# Editing a nanobody against a Bacteroidota cupin

The target is a cupin type-2 domain-containing protein from Bacteroidota.

Target sequence: MMKATKLVSIEQGKTVIIPGMTGDWKRLIKPEDTEGREAMGVGFLSQGDERGWHTHPENEDEVLYIISGKALVEWKDKDGKVCKAEAPAGTSIYTPDRMENNISNPYPETMHCAFFIRLNDHK

Starting nanobody, numbered sequentially rather than by an antibody scheme: QVQLVESGGGLVQAGGSLRLSCAASGIISRMNSLAWYRQDPGKQRALVARINSAGSTDYDDSVKGRFTISRDNAKNTVHLQMNSLKPEDTAVYYCNALSLLLEEVYWGQGTQVTVSS

All structures and binding outcomes here are computed predictions, not experimental measurements.

## CDR2 and the middle of CDR3

The first candidate changes binder asparagine 52 to glutamine, and the edit is predicted to be tolerated. Asn52 hydrogen-bonds to target Thr55 and Glu100. The longer glutamine lies against target His54 and Thr55 and bonds to the Thr55 backbone, but gives up Glu100. It looks like an even trade, and the starting design remains the parent.

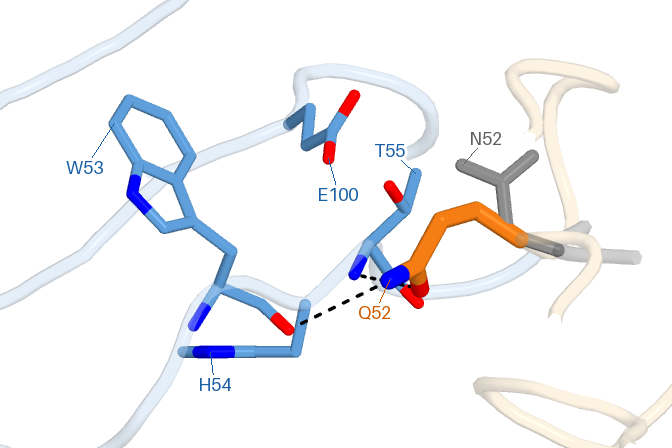
Asparagine 52 to glutamine, with the old side chain gray, the new one orange, and target Trp53, His54, Thr55 and Glu100 blue. Dashes in these pictures mark polar contacts in a single prediction; the text counts only contacts that most of the models share.

Changing binder leucine 101 to lysine makes predicted binding far weaker. Leu101 rests against target Glu38 and Ile117 while its backbone bonds to target Arg27. With lysine, the model cannot place the nanobody reliably, perhaps because a charged amine is costly to bury where a hydrocarbon sat.

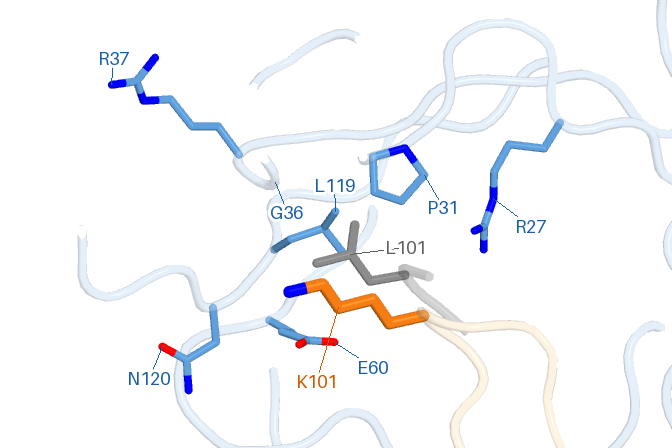
Leucine 101 to lysine, near target Arg27, Pro31, Glu60 and Leu119.

## CDR1 position 32 and the other loops

With binder asparagine 32 to threonine, the candidate is a poorer predicted binder. Asn32 hydrogen-bonds to target His56 and the backbone of target Thr55. The threonine version has no dependable pose, so a poor fit for its branch next to the backbone is only a guess.

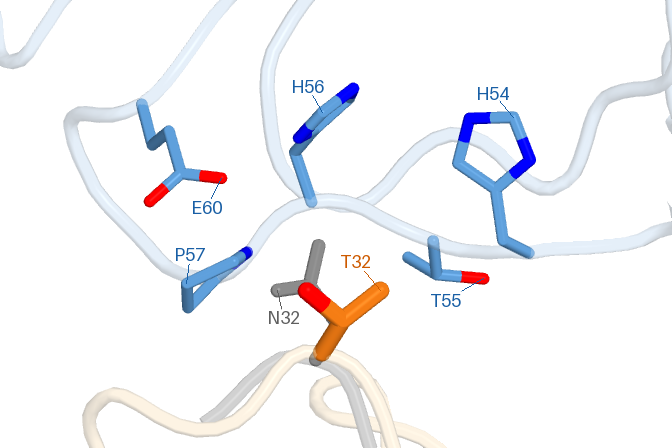
Asparagine 32 to threonine, beside target Thr55, His56 and Pro57.

Binder asparagine 32 to serine leaves predicted binding about the same. Serine loses the amide's hydrogen bonds and only grazes target Thr55 and Pro57, while binder Ala54 gains contact with target Glu100. Those bonds seem dispensable when the replacement is small and neutral, but with no net gain, Asn32 stays.

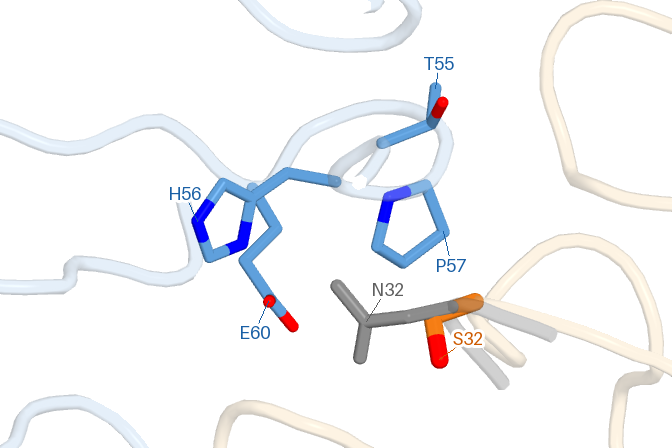
Asparagine 32 to serine, with target Thr55, His56, Pro57 and Glu60.

The next candidate combines binder asparagine 32 to arginine, serine 56 to lysine and leucine 102 to methionine, and is much less likely to bind, by the model. In the parent, these positions meet target Thr55 and His56, Glu100 (faintly), and Pro31, respectively. The variant yields no trustworthy arrangement. The long, positive side chains are plausible culprits, but the edits cannot be separated.

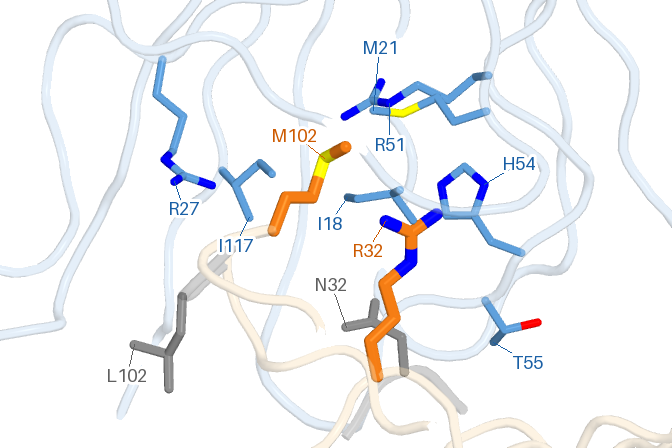
Asparagine 32 to arginine and leucine 102 to methionine, with target Arg27, Arg51, His54 and Thr55.

## Around target Pro31 and Pro57

On its own, binder leucine 102 to tyrosine is predicted to be advantageous, and this candidate becomes the parent. Both side chains lie against target Pro31. Aromatic rings often stack well on proline, which could help, although the unchanged contact partner does not by itself explain the gain.

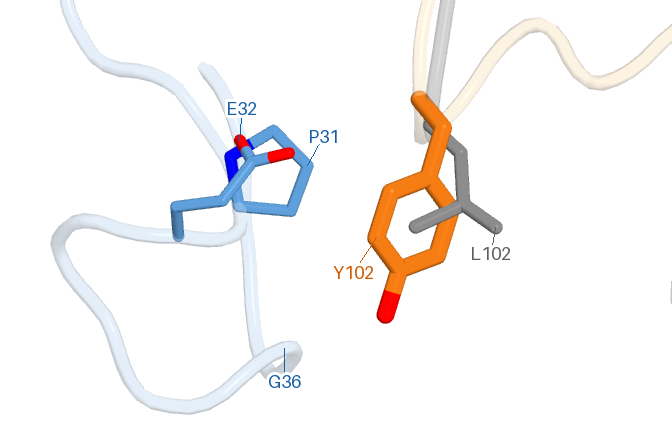
Leucine 102 to tyrosine, by target Pro31, Glu32 and Gly36.

Binder asparagine 32 to aspartate is predicted to be damaging. Aspartate keeps the bond to the target Thr55 backbone but loses the one to target His56. Binder Arg30 trades its bond to the target Glu58 backbone for a salt bridge with target Asp121, and binder Asn52 loses its packing against Thr55. Since the shape hardly changes, negative charge near target Glu60 is a likely cause.

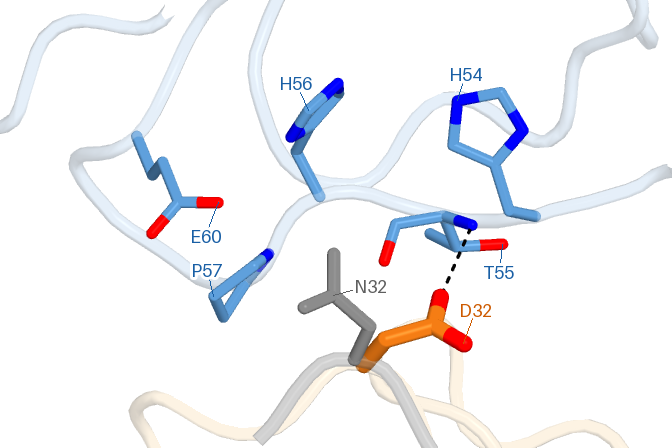
Asparagine 32 to aspartate, near target Thr55, His56 and Glu60.

Editing binder arginine 30 to valine weakens predicted binding. In this parent, Arg30 lies along target Pro57 and hydrogen-bonds to the target Glu58 backbone. Valine, short and without a side-chain donor, merely brushes target Pro57 and Glu60. A new contact between binder Glu103 and target Ile18 apparently does not compensate.

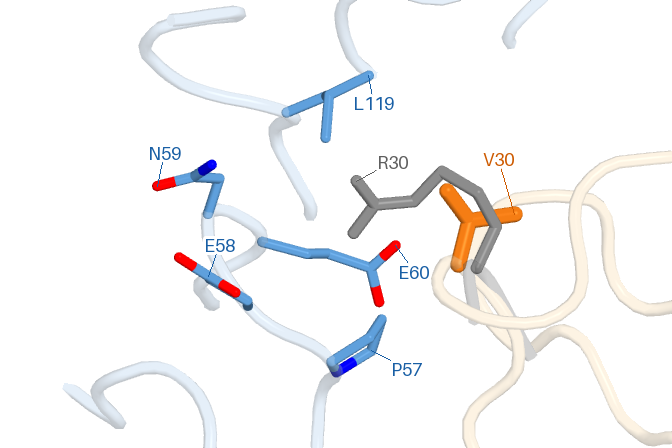
Arginine 30 to valine, with target Pro57, Glu58 and Glu60.

## CDR2 and the target loop from Val16 to Pro19

Together, binder asparagine 52 to glycine, serine 56 to valine and leucine 98 to lysine give a poorer predicted binder. Gly52 surrenders the hydrogen bond to target Thr55, Val56 meets target Glu100, and Lys98 keeps contact with target Ile18 while bonding to the Pro19 backbone. Elsewhere, gains include a salt bridge from binder Arg50 to Glu100, but binder Arg30, Ser53 and Leu100 lose contacts along target Thr55 to Glu58. Those losses may outweigh the additions, with no single edit clearly responsible.

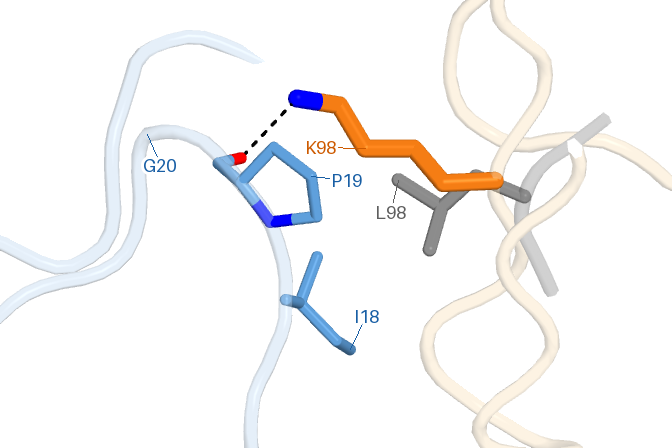
Leucine 98 to lysine, alongside target Ile18, Pro19 and Gly20.

With binder glutamate 103 to alanine, the modelled interface improves, and the edit is carried forward. Glu103 contacts target Val16 and forms a salt bridge with target Arg27, whereas alanine keeps only Val16. The contacts alone do not explain the gain. Possibly the salt bridge does not repay the cost of stripping water from a carboxylate beside a hydrophobic residue.

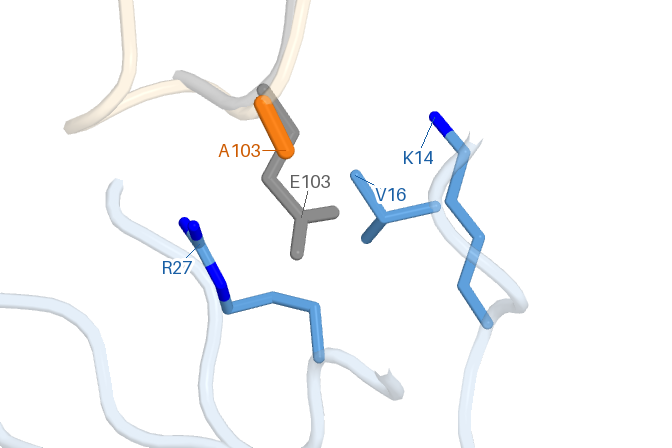
Glutamate 103 to alanine, near target Lys14, Val16 and Arg27.

Binder methionine 31 to phenylalanine, tyrosine 102 to leucine and alanine 103 to glutamate are jointly predicted to be very damaging. Position 31 only skims target Pro57 either way. Leu102 keeps target Pro31 but lacks the contact with target Glu32 that Tyr102 makes in this parent, and Glu103 restores the salt bridge to target Arg27. Undoing both accepted edits probably matters, though phenylalanine may also contribute.

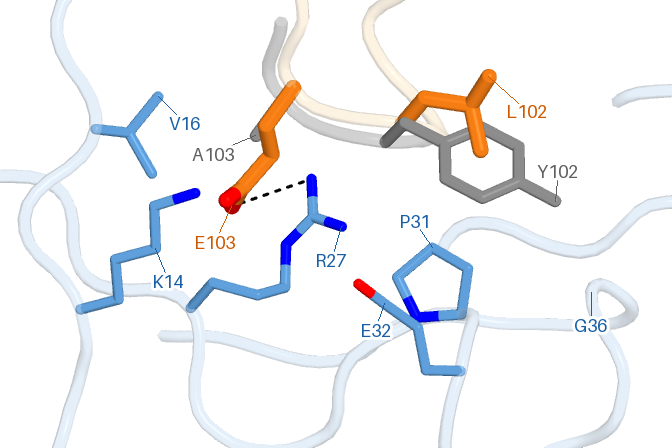
Alanine 103 to glutamate and tyrosine 102 to leucine, with target Val16, Arg27, Pro31 and Glu32.

## The target surfaces around Ile117 and His54

Changing binder leucine 100 to alanine, leucine 101 to valine and tyrosine 102 to glycine makes predicted binding much weaker. In the parent, Leu100 covers target His54 and His56, Leu101 meets target Pro31, Glu38 and Ile117, and Tyr102 meets target Pro31 and Glu32. The trimmed loop leaves the model without a reliable complex. Lost nonpolar bulk and glycine's flexibility are both reasonable explanations.

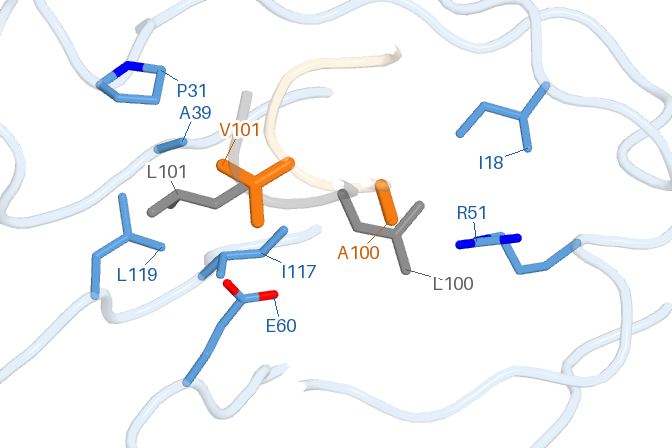
Leucine 101 to valine and leucine 100 to alanine, among target Ile18, Pro31, Ile117 and Leu119.

Binder leucine 101 to phenylalanine is predicted to be tolerated, without displacing the parent. The ring preserves leucine's contacts, including the backbone bond to target Arg27, and also reaches target Gly36, Arg37, Ala39 and Leu119. Meanwhile, binder Asn32 loses its bond to target His56 and binder Tyr102 loses target Glu32, which may offset the broader packing.

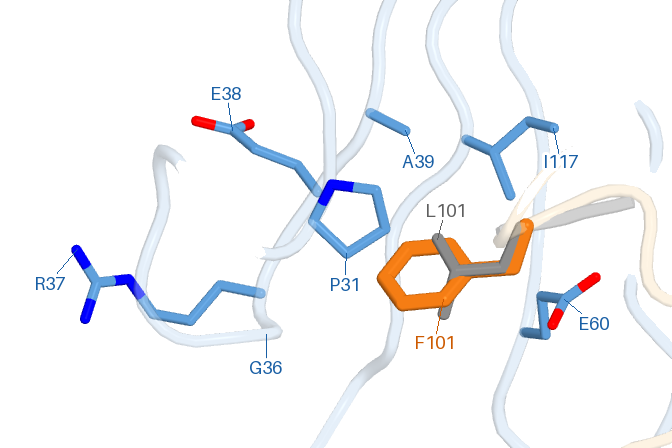
Leucine 101 to phenylalanine, with target Pro31, Gly36, Glu38, Ala39 and Ile117.

Combining binder asparagine 52 to phenylalanine, leucine 98 to tryptophan and leucine 101 to phenylalanine gives a better predicted binder, and all three edits pass into the parent. Phe52 exchanges the bond to target Thr55 for packing against target Trp53 and His54, while binder Ser53 and Ala54 make new hydrogen bonds to Thr55. Trp98 extends from target Ile18 to Pro19, Met21 and His54, a largely nonpolar surface suited to a broad ring.

Phe101 sits much as it does alone, with the same losses elsewhere. Since it is neutral by itself, the gain probably needs at least one of the other edits, but their shares are unknown.

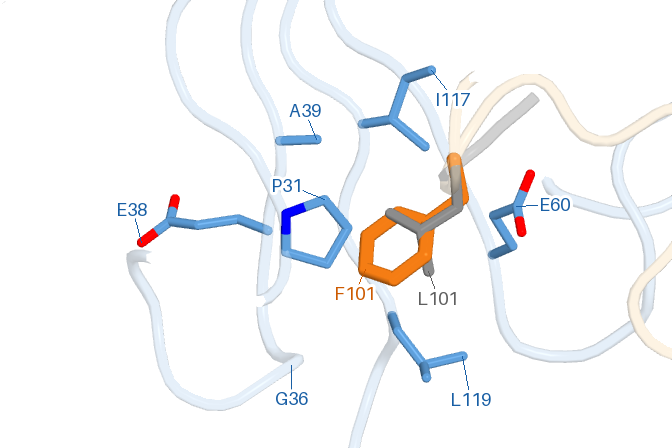
Leucine 101 to phenylalanine in the combined candidate, near target Pro31, Glu38, Ile117 and Leu119.

## CDR1 and CDR3 around target His56 and Arg27

The modelled interface deteriorates with binder asparagine 32 to leucine. Leucine touches target Thr55, His56 and Pro57 but cannot make the amide's bond to the Thr55 backbone. Binder Arg30 and Ser53 both lose Pro57, and Ser53 loses its bond to the His56 backbone. Leucine seems to disturb its neighbours more than new contacts, from binder Leu100 to target Arg51 and binder Trp107 to target Pro19, can repay.

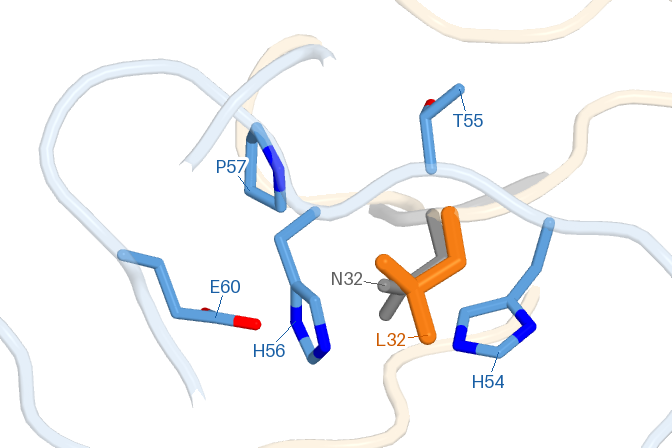
Asparagine 32 to leucine, beside target Thr55, His56 and Pro57.

A candidate with binder asparagine 32 to aspartate, alanine 103 to aspartate and valine 105 to aspartate is far less likely to bind, by the model. Asp32 sits close to the like-charged target Glu60. Asp103 scarcely reaches target Val16 and Arg27, both of which alanine now contacts, and Asp105 keeps target Pro19 but loses Ile18. Binder Arg30 also lets go of target Pro57 and Glu58. Repulsion and lost hydrophobic contact probably act together.

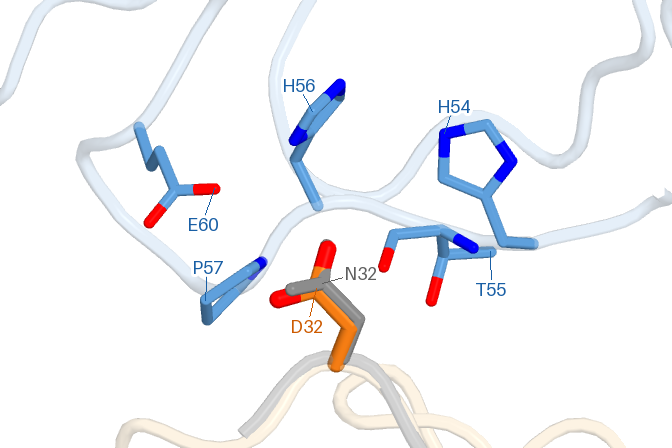
Asparagine 32 to aspartate in the combined candidate, with target Thr55, His56 and Glu60.

Binder leucine 100 to glycine is predicted to be severely damaging. Leu100 nestles against target Met21, His54 and His56, with its backbone bonded to target Arg27. The glycine version cannot be positioned with confidence. Glycine could in principle make the same backbone bond, which suggests that the side chain is needed for packing or for holding the loop's shape.

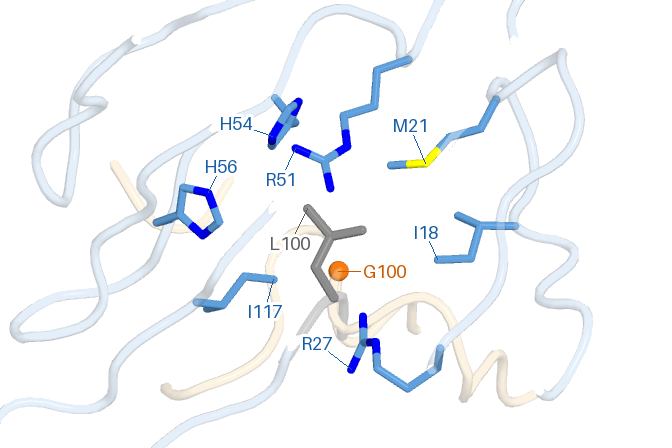
Leucine 100 to glycine, laid onto the parent's pose, with target Met21, Arg27, His54 and His56.

Taking binder tyrosine 102 to leucine leaves predicted binding essentially unchanged, so the parent keeps tyrosine. The ring rests on target Pro31, while leucine only skims Pro31 and target Arg27. The contacts do not show why tyrosine's earlier advantage fades, though the aromatic residues added since may make this position matter less.

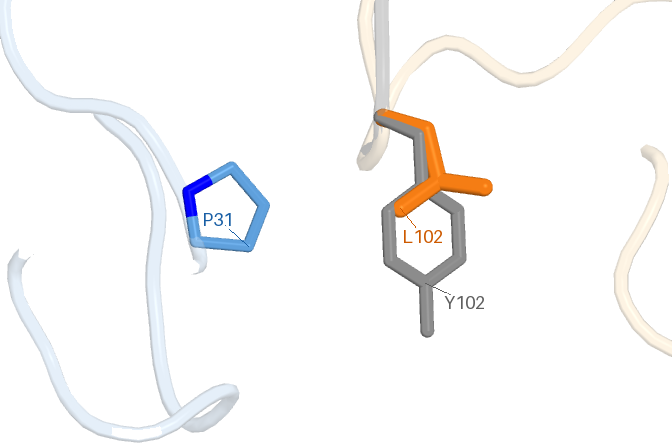
Tyrosine 102 to leucine, next to target Pro31.

Changing binder asparagine 32 to arginine produces a much poorer predicted binder. Arginine gives up the bond to the target Thr55 backbone, lies against target His54 and His56, and forms salt bridges with target Glu60 and Glu62. However, it also approaches the positive target Arg51. Binder Ser53 and Ala54 lose bonds to Thr55, and binder Arg30 loses target Pro57. Repulsion and disruption of these neighbours appear to outweigh both the salt bridges and some added packing by binder Phe52 and Leu100.

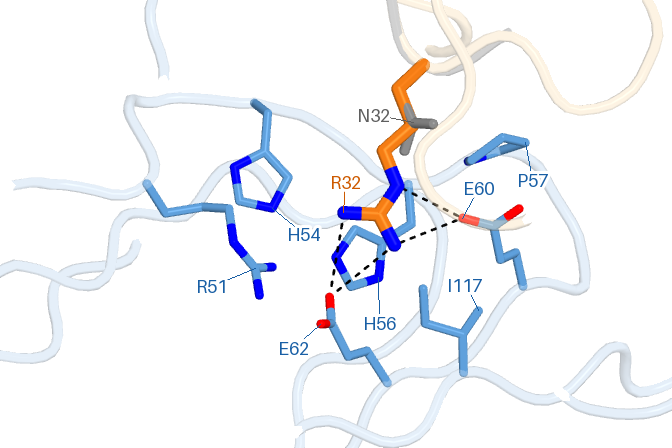
Asparagine 32 to arginine, among target Arg51, His54, His56, Glu60 and Glu62.

## The whole interface

The best design carries binder asparagine 52 to phenylalanine, leucine 98 to tryptophan, leucine 101 to phenylalanine, leucine 102 to tyrosine and glutamate 103 to alanine. It is a far better predicted binder than the start, and its interface is modelled with confidence.

Final sequence: QVQLVESGGGLVQAGGSLRLSCAASGIISRMNSLAWYRQDPGKQRALVARIFSAGSTDYDDSVKGRFTISRDNAKNTVHLQMNSLKPEDTAVYYCNAWSLFYAEVYWGQGTQVTVSS

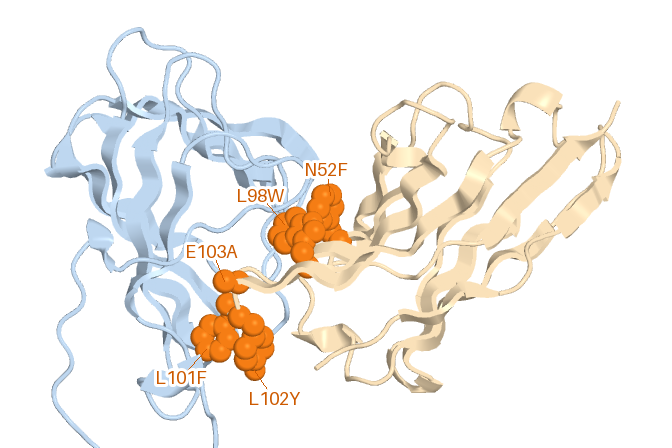
The whole final complex, with the target pale blue, the binder pale orange and the side chains that differ from the start as orange spheres.

The predictions favor a hydrophobic CDR3 built around binder positions 100 and 101, whose backbones bond to target Arg27. Leucine suits position 100, against target Met21, His54 and His56, and either leucine or phenylalanine suits 101, beside target Ile117. Binder Phe52, Trp98 and Phe101 are favored as a set, with the first two contacting target His54. Alanine is preferred to glutamate at binder position 103, while the benefit of tyrosine at 102 depends on the surrounding design.

Along target Thr55 to Glu58, the predictions favor preserving the hydrogen bonds from binder Arg30, Ser53 and Ala54. Binder position 32 does best with a compact, neutral, polar side chain, meaning asparagine or serine rather than threonine, leucine or either charge tried. The other binder changes to avoid are valine at 30, glycine at 100, lysine at 101, and new salt bridges that come at the expense of this hydrogen-bonded stretch.